Target: DUF493 family protein from a Flavobacteriales bacterium, possibly a single domain of it: MRIFAADMDDEKREDLRQKLEAFHTWPSVYIYKFIFPTDIDKLAELKERFPEDVEYSLKSSSTGKYTSVTIKEMVLSADVIFQRYEDVSEIEGIISL

Starting antibody Fv, with heavy chain (HC) and light chain (LC) each numbered sequentially: VH: QVQLVQSGAEVKKPGSSVKVSCKASGGSFRNAAFSWVRQAPGQGLEWMGWILPFVGDPNYAQKFQGRVIITADESSNTAYMELNSLKSEDTAVYYCAKNDNAFAFLSLDDGGTMDEIWGQGTMVTVSS VL: DIVLTQTPLSLPVSLGDQASISCRSSQSLLDDDGNNLLHWYLQKPGQSPKLLIYKASNRSSGVPDRFSGSGSGTDFTLKISRVEAEDLGVYFCSQSLSEDWITFGAGTKLELK

Predicted structure:
């Protein structure tokens, strides 16, 4: 989908917003992807940033050292997506796609 | 575009250490994976280890465990490889390589592309 | 250890020839998702290696479509449909099945007859 970086400047952020608005008809299912070193507490922290009823799927790297989490959420606007990335950015040691 | 520029050639004595830098420009430093690979003269490629900058905890090839230290500094967009207790057989060109997407590198991104850029190489010569 | 055996070690060609390079792995390179974690690199004289093919058959960005990869499990092939002068050099296969244990084949030198 799109690459979101928490440290985007305002111009890049607004460009991404415009692309999201052009690509999606709201409400829409948005797919988030996150990776972190395998850690049950960090997984719990991540889940706390999302509604209880979103769809989660997990994938482990070949040695099990890293966990990827795919989250599907029905979102009402691009602003929800940005809020999720901002909330997750508070968690150390997680990167997003 | 993404570029990797490595530190210059070095001549070292046996028993000493070398630290090679790999400065990245372009693309995301935090979301990437950095590998270190060496090539002895006239020989093939030998993987030494890799690091994800967002974790900071490297992964080493067993052959180099205990002798190599791989680090990443987000503030300078620079990856480092330090090799200790140098021997003449450590004479090689040392390369850094960047995979733009840690997800693709770890095979955690279904359908994601995998692009890899290599530095110019750093010749390290170990001689008495 | 996962050992990659490349054949041939030297492949003399004329420009315009089709070339085929083999890589055999001592164990299967399929991961749990069905991906073959076998990659191909070209190292031209005096240059750094360049990724050509990842996960057996996917061309890296900017790689011409005359390069193709195939195979699964333990046996893999890189083909060049029409060899050009810029294709000369040493080709390496590499595996990344375990993220902390990456290995390379010994290389295949593609050179003019």
């Amino acid at each position: 989908m799109r690459i979101f970086a928490a440290d985007m400047d305002d111009e890049k952020r607004e460009d991404l917003r415009q692309k999201l608005e052009a690509f999606h008809t709201w409400p829409s299912v948005y797919i988030y992807k996150f990776i972190f070193p395998t850690d049950i507490d960090k997984l719990a922290e991540l889940k706390e940033r999302f509604p209880e009823d979103v769809e989660y799927s997990l994938k482990s790297s070949s040695t099990g050292k890293y966990t990827s989490v795919t989250i599907k959420e029905m979102v009402l606007s691009a602003d929800v997506i940005f809020q999720r990335y901002e909330d997750v950015s508070e968690i150390e040691g997680i990167i997003s796609l | 575009q993404v570029q990797l520029v490595q530190s210059g050639a070095e001549v070292k004595k046996p028993g000493s250490s070398v630290k090679v830098s790999c400065k990245a420009s372009g693309g995301s430093f935090r979301n990437a994976a950095f590998s270190w690979v060496r090539q002895a003269p006239g020989q093939g490629l030998e993987w030494m280890g890799w690091i994800l900058p967002f974790v900071g905890d490297p992964n080493y090839a067993q052959k180099f465990q205990g002798r190599v230290i791989i680090t990443a500094d987000e503030s300078s967009n620079t990856a480092y490889m330090e090799l200790n207790s140098l021997k003449s057989e450590d004479t090689a060109v040392y390369y850094c390589a960047k995979n733009d997407n840690a997800f693709a590198f770890l095979s955690l991104d279904d359908g994601g592309t995998m692009d890899e850029i290599w530095g110019q190489g750093t010749m390290v010569t170990v001689s008495s | 250890d996962i050992v990659l055996t490349q054949t041939p070690l030297s492949l003399p060609v004329s420009l315009g020839d089709q070339a085929s390079i083999s890589c055999r792995s001592s164990q299967s390179l399929l991961d749990d998702d069905g991906n073959n974690l076998l990659h191909w690199y070209l190292q031209k004289p005096g240059q750094s290696p360049k990724l050509l093919i990842y996960k057996a058959s996917n061309r890296s960005s900017g790689v011409p479509d005359r390069f193709s990869g195939s195979g699964s499990g333990t046996d893999f092939t890189l083909k060049i449909s029409r060899v050009e002068a810029e294709d000369l050099g040493v080709y390496f296969c590499s595996q990344s099945l375990s993220e902390d244990w990456i290995t390379f084949g010994a290389g295949t030198k593609l050179e003019l007859k």

All structures and binding outcomes here are computed predictions, and none has been measured.

## Trial 1: HC G112→V

The starting design is the first template, the design against which substitutions are judged. HC G112, in CDR-H3, makes no stable contact with the target. The HC G112→V variant is predicted to bind about as well as the template, which is retained. Valine also finds no lasting partner, although HC D109 now rests against target K33.

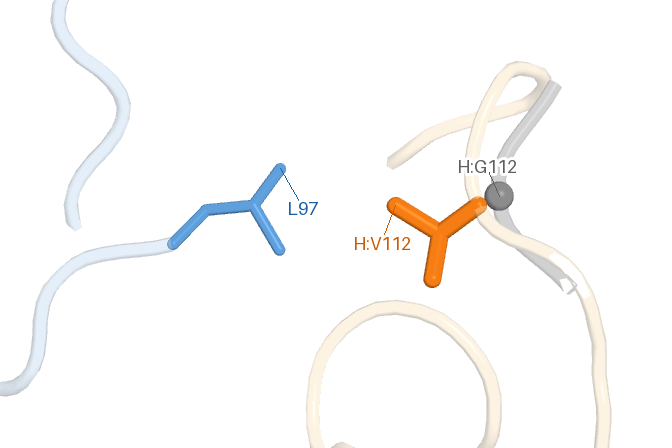
HC G112→V near target L97, with the old side chain in gray, the new one in orange and target residues in blue. Here and below, any dashes link polar atoms that lie close in one sampled model; the text goes by what most predictions agree on, which may be fewer bonds.

## Trial 2: HC F54→V/HC F103→Q

HC F54 (CDR-H2) lies against target I35, G93, I94 and I95, and HC F103 (CDR-H3) covers target K33, F34, I35 and I95–L97. The short version: likely worse binding, so the template stays. The complex cannot be modelled reliably. Removing both rings probably leaves this largely hydrophobic patch poorly covered, but the loss cannot be assigned to either substitution.

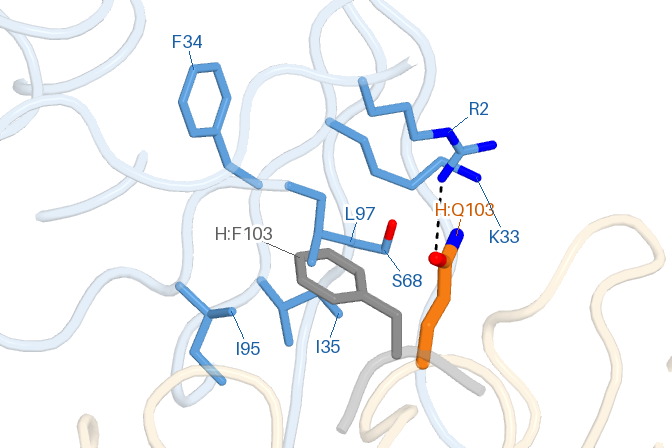
HC F103→Q with target K33, F34, I35, I95 and L97.

## Trial 3: HC L108→Y/LC E99→D

HC L108 (CDR-H3) sits among target I35, K59, S61 and S68. LC E99 (CDR-L3) hydrogen-bonds to the target's S61–T63 loop and leans on T63 and Y66. Computationally, this variant compares very unfavorably with the template and is dropped. No dependable binding geometry emerges. Tyrosine may be too bulky for the leucine's site, aspartate too short to reach the loop, or both.

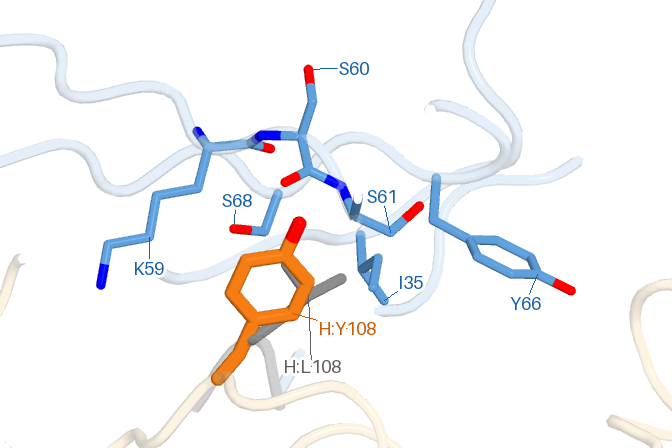
HC L108→Y with target I35, K59, S61 and S68.

## Trial 4: LC E99→Y

Here LC E99, the hydrogen-bonding partner of target S61, S62 and T63, changes alone. LC E99→Y greatly weakens predicted binding and is not kept. The binder's placement is again uncertain. A carboxylate can accept hydrogen bonds from several hydroxyls and backbone amides at once, an arrangement that a bulky phenol probably cannot reproduce.

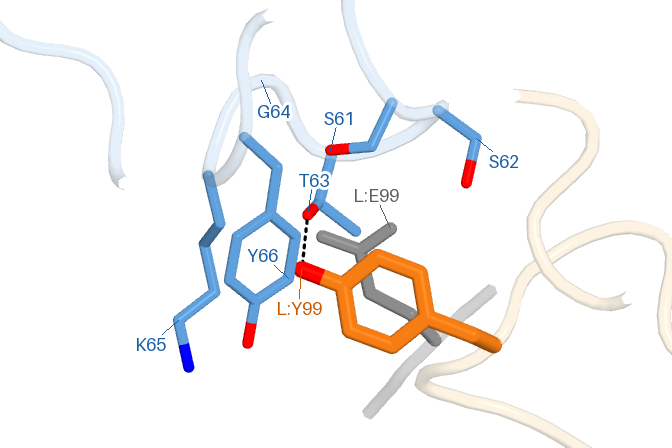
LC E99→Y beside the target's S61–Y66 segment.

## Trial 5: HC F103→I

HC F103 spans the target's K33–I35 strand and I95–L97 tail. Bearing isoleucine there, the binder is expected to bind less strongly, and the template stands. No trustworthy model of the complex results. Since isoleucine is also hydrophobic, the ring's breadth and flat shape appear to matter.

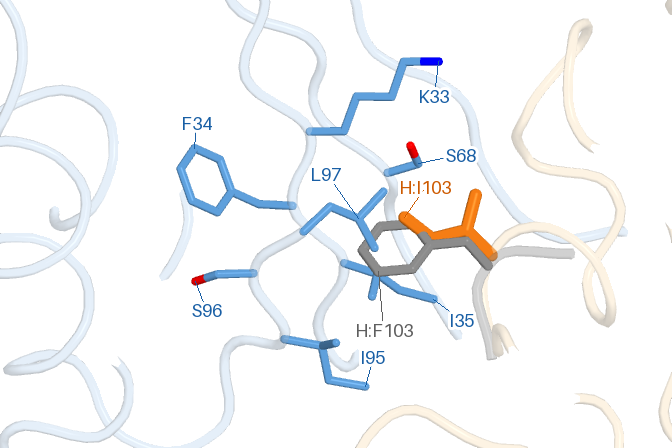
HC F103→I with target K33–I35 and I95–L97.

## Trial 6: HC N101→T

HC N101, in CDR-H3, only grazes target L97. Predicted affinity after HC N101→T: essentially unchanged, so the template is too. Threonine makes the same marginal contact, which suggests that either small polar residue will do. The salt bridge from HC D109 to target K33 disappears without an evident cost.

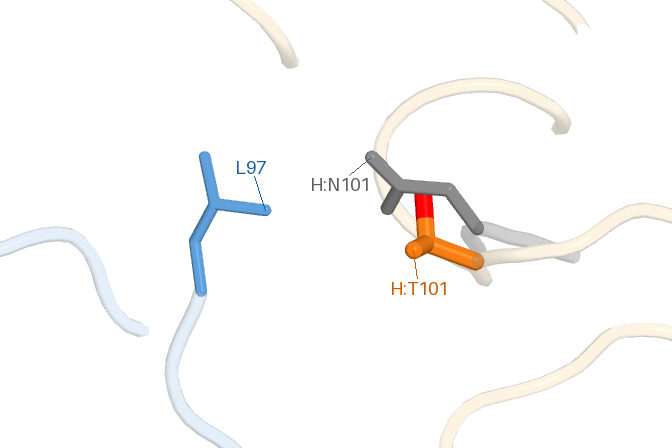
HC N101→T near target L97.

## Trial 7: HC D110→Q/LC D33→N

HC D110 (CDR-H3) and LC D33 (CDR-L1) each form a salt bridge with target K59. The double variant is a worse predicted binder than the template and is set aside. The glutamine hardly reaches the lysine, the asparagine touches it without charge pairing, and HC S107 loses its backbone hydrogen bond to it. Target K59 seems to favor a nearby negative charge, though the two aspartates are not tested separately.

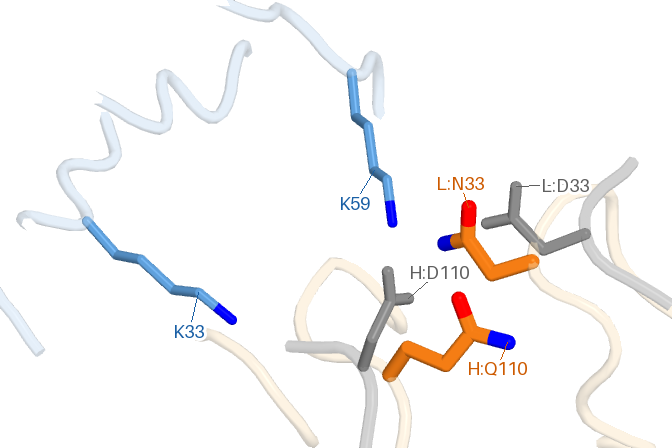
HC D110→Q/LC D33→N with target K33 and K59.

## Trial 8: HC N99→V/HC G112→V

Neither HC N99 nor HC G112, both in CDR-H3, has a persistent target contact. In short: likely better binding, and this variant becomes the template. HC V112 now meets target L97, while HC V99 stays off the target. HC D109 and LC D33 gain packing against target K33 and K59, respectively, and LC E99 loses a backbone hydrogen bond to target S62.

HC G112→V alone was neutral in trial 1, so the gain appears to need HC N99→V, by itself or in combination. That valine may shape the loop so that HC V112 can reach the leucine.

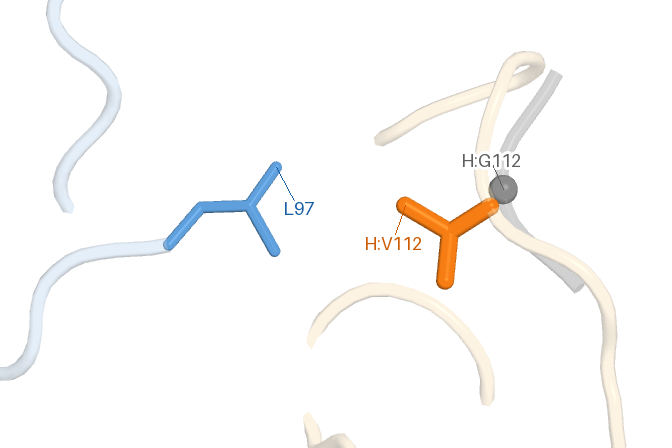
HC G112→V near target L97.

## Trial 9: HC S107→N/HC G111→D

In CDR-H3, HC S107 hydrogen-bonds through the backbone to target K59, and HC G111 has no regular partner on the target. In the computation, the variant compares favorably with the template and replaces it. HC N107 keeps the backbone bond, and HC D111 makes no stable contact. LC E99 recovers its backbone bond to target S62 and LC D100 settles against target T63, while LC D33 loses its added packing with target K59. Direct contacts do not explain the gain. A shift in loop conformation is plausible, but neither substitution can be credited alone.

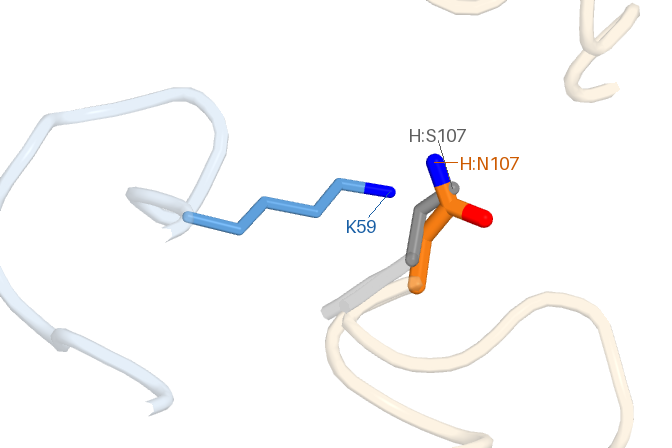
HC S107→N beside target K59.

## Trial 10: HC L52→Y/HC F103→L

HC L52 (CDR-H2) touches target Y66, and HC F103 contacts target K33, F34, I35, S96 and L97. The pair sharply weakens modelled binding and is discarded. HC Y52 reaches target I35 and I95 as well as Y66, but HC L103 retains only I35 and L97. Despite some gains elsewhere, HC R30 and HC N31 leave target I95, and HC F54 leaves target I35. Losing the ring at HC 103 is a likely cost, as in trial 5, and the tyrosine may also displace its neighbors.

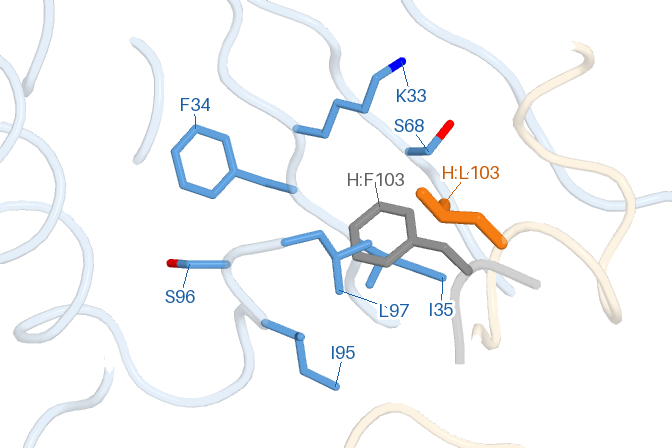
HC F103→L with target K33–I35 and I95–L97.

## Trial 11: HC V55→R/HC N59→A

In CDR-H2, HC V55 rests on target P37 and HC N59 hydrogen-bonds to target K65. With these substitutions, the binder is predicted to bind less strongly, and neither is kept. Arginine still touches the proline, but alanine loses contact with the target. HC F54 shifts from target I35 and F36 toward P37 and Y66, and HC W50 leaves target Y66. The missing hydrogen bond, the rearrangement or both could be responsible.

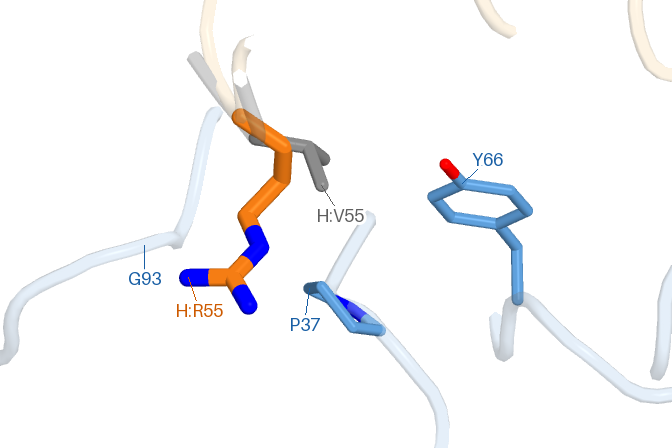
HC V55→R with target P37, Y66 and G93.

## Trial 12: HC W50→F

HC W50, in CDR-H2, lies against target Y66. Computed affinity after HC W50→F: improved, making this the new template. Phenylalanine only brushes the tyrosine, HC R30 loses contact with target I95, and HC D110 loses its salt bridge to target K59. These losses do not account for the improvement. The smaller ring may simply let the surrounding loops sit more comfortably.

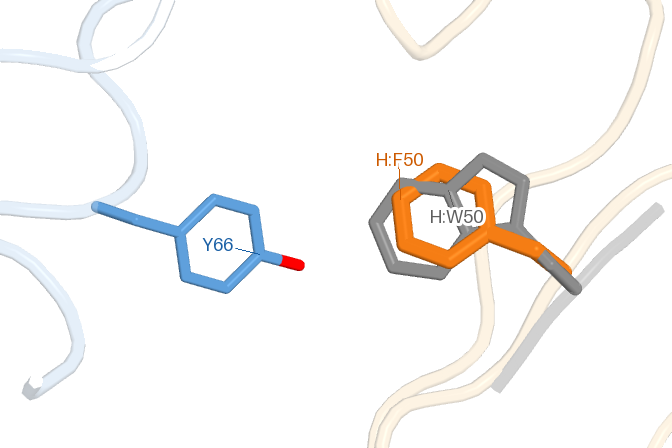
HC W50→F beside target Y66.

## Trial 13: LC S98→T

LC S98, in CDR-L3, makes glancing contact with target S62 and T63. The threonine variant is predicted to be about as good a binder as the template, which stays. Threonine fits more closely against target S62, and LC E99 adds a hydrogen bond to the backbone of target T63. There seems to be room for a methyl group here, but little reward.

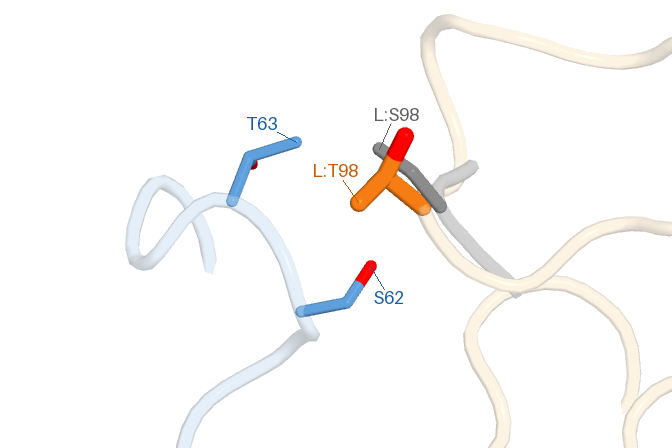
LC S98→T beside target S62 and T63.

## Trial 14: LC S60→A/LC S98→T

LC S60 (CDR-L2) does not engage the target, and LC S98 skims target S62 and T63. The short version: likely no change, and neither substitution is adopted. Threonine again meets target S62, HC R30 regains target I95, and the alanine stays out of contact. Taken with trial 13, this suggests LC S60→A has little effect.

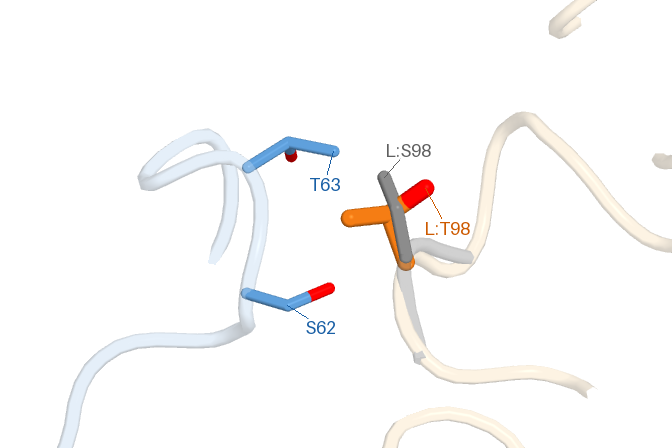
LC S98→T beside target S62 and T63.

## Trial 15: LC D100→W

LC D100, in CDR-L3, sits against target T63. Computationally, the tryptophan variant compares unfavorably with the template and is not carried forward. The indole contacts both target T63 and K65, and LC E99 gains a hydrogen bond to the target T63 backbone. The added contact may be a poor trade for an acid near target K65, which the aspartate salt-bridged in the starting design.

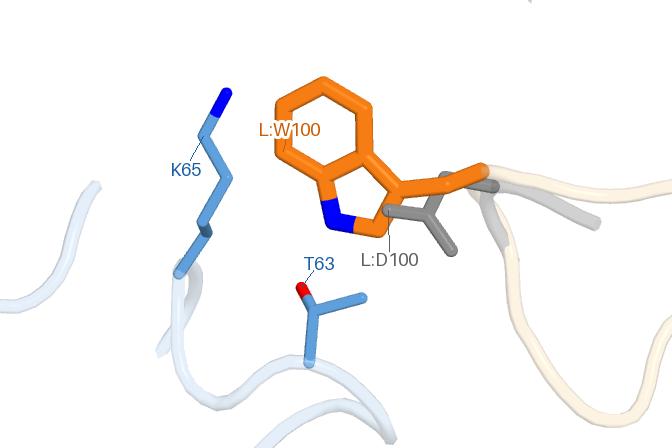
LC D100→W with target T63 and K65.

## Trial 16: HC A102→W/HC D111→S

In CDR-H3, HC A102 lightly touches target I35 and I95, while HC D111 has no consistent target contact. Together the substitutions weaken predicted binding severely, so the template remains. The model gives no reliable docking arrangement. Tryptophan could crowd the hydrophobic patch, and serine could undo a loop effect from trial 9, but their shares are unknown.

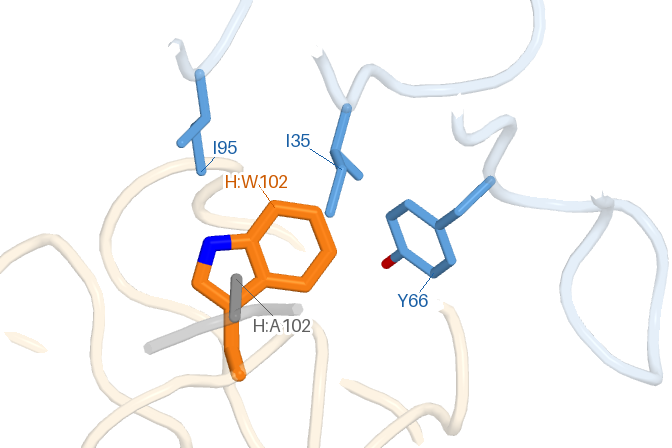
HC A102→W with target I35, Y66 and I95.

## Trial 17: HC D100→E/LC S98→T

HC D100 (CDR-H3) makes no lasting target contact, and LC S98 is at the fringe of target S62 and T63. Bearing both substitutions, the binder is expected to bind with about the same strength, and the template is kept. Threonine once more contacts target S62. Glutamate preserves the charge and stays off the target, which probably explains why it is tolerated.

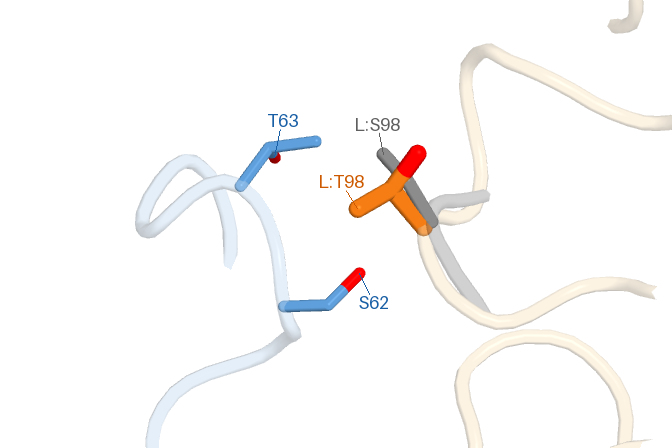
LC S98→T beside target S62 and T63.

## Final design

The best design comes from trial 12 and carries HC W50→F/N99→V/S107→N/G111→D/G112→V. It is predicted to bind far better than the starting design, with moderate confidence in the modelled interface.

Final sequence: VH: QVQLVQSGAEVKKPGSSVKVSCKASGGSFRNAAFSWVRQAPGQGLEWMGFILPFVGDPNYAQKFQGRVIITADESSNTAYMELNSLKSEDTAVYYCAKVDNAFAFLNLDDDVTMDEIWGQGTMVTVSS VL: DIVLTQTPLSLPVSLGDQASISCRSSQSLLDDDGNNLLHWYLQKPGQSPKLLIYKASNRSSGVPDRFSGSGSGTDFTLKISRVEAEDLGVYFCSQSLSEDWITFGAGTKLELK

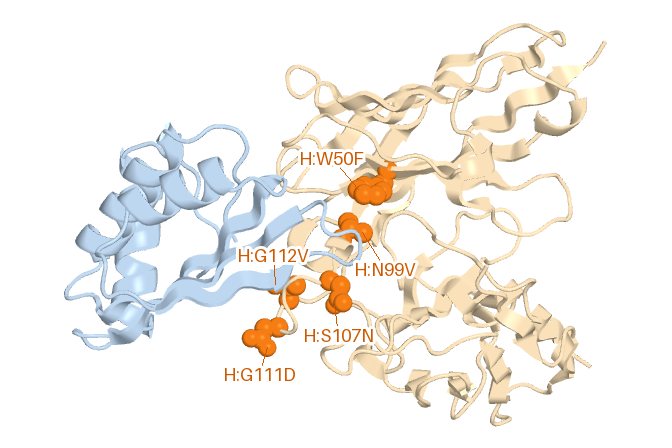
The final complex, with the target in pale blue, the binder in pale orange and side chains that differ from the start as orange spheres.

## What the target wants

The predictions favor broad hydrophobic cover over the target's strand around I35 and its G93–L97 tail. HC F103 has the clearest support, since every variant lacking it fares worse. HC F54, HC L108 and HC V112 extend that cover, while HC L52 and HC V55 meet target Y66 and P37.

The target's polar side favors acids and hydrogen-bonding groups: glutamate at LC 99 for the S61–T63 loop, aspartate at LC 100 beside T63, and a carboxylate such as LC D33 at K59. HC D109 pairs with target K33, and HC N59 bonds to target K65 and Y66.

The predictions argue against removing the HC 103 ring, neutralizing both acids near target K59, or putting aromatics at LC 99 or LC 100. Larger residues at HC 52, 55, 102 and 108 are also suspect, though each was tried only alongside another substitution. The predicted gains come instead from phenylalanine at HC 50 and paired CDR-H3 substitutions that add little direct contact, suggesting that the best changes keep the main contacts and adjust the loops that present them.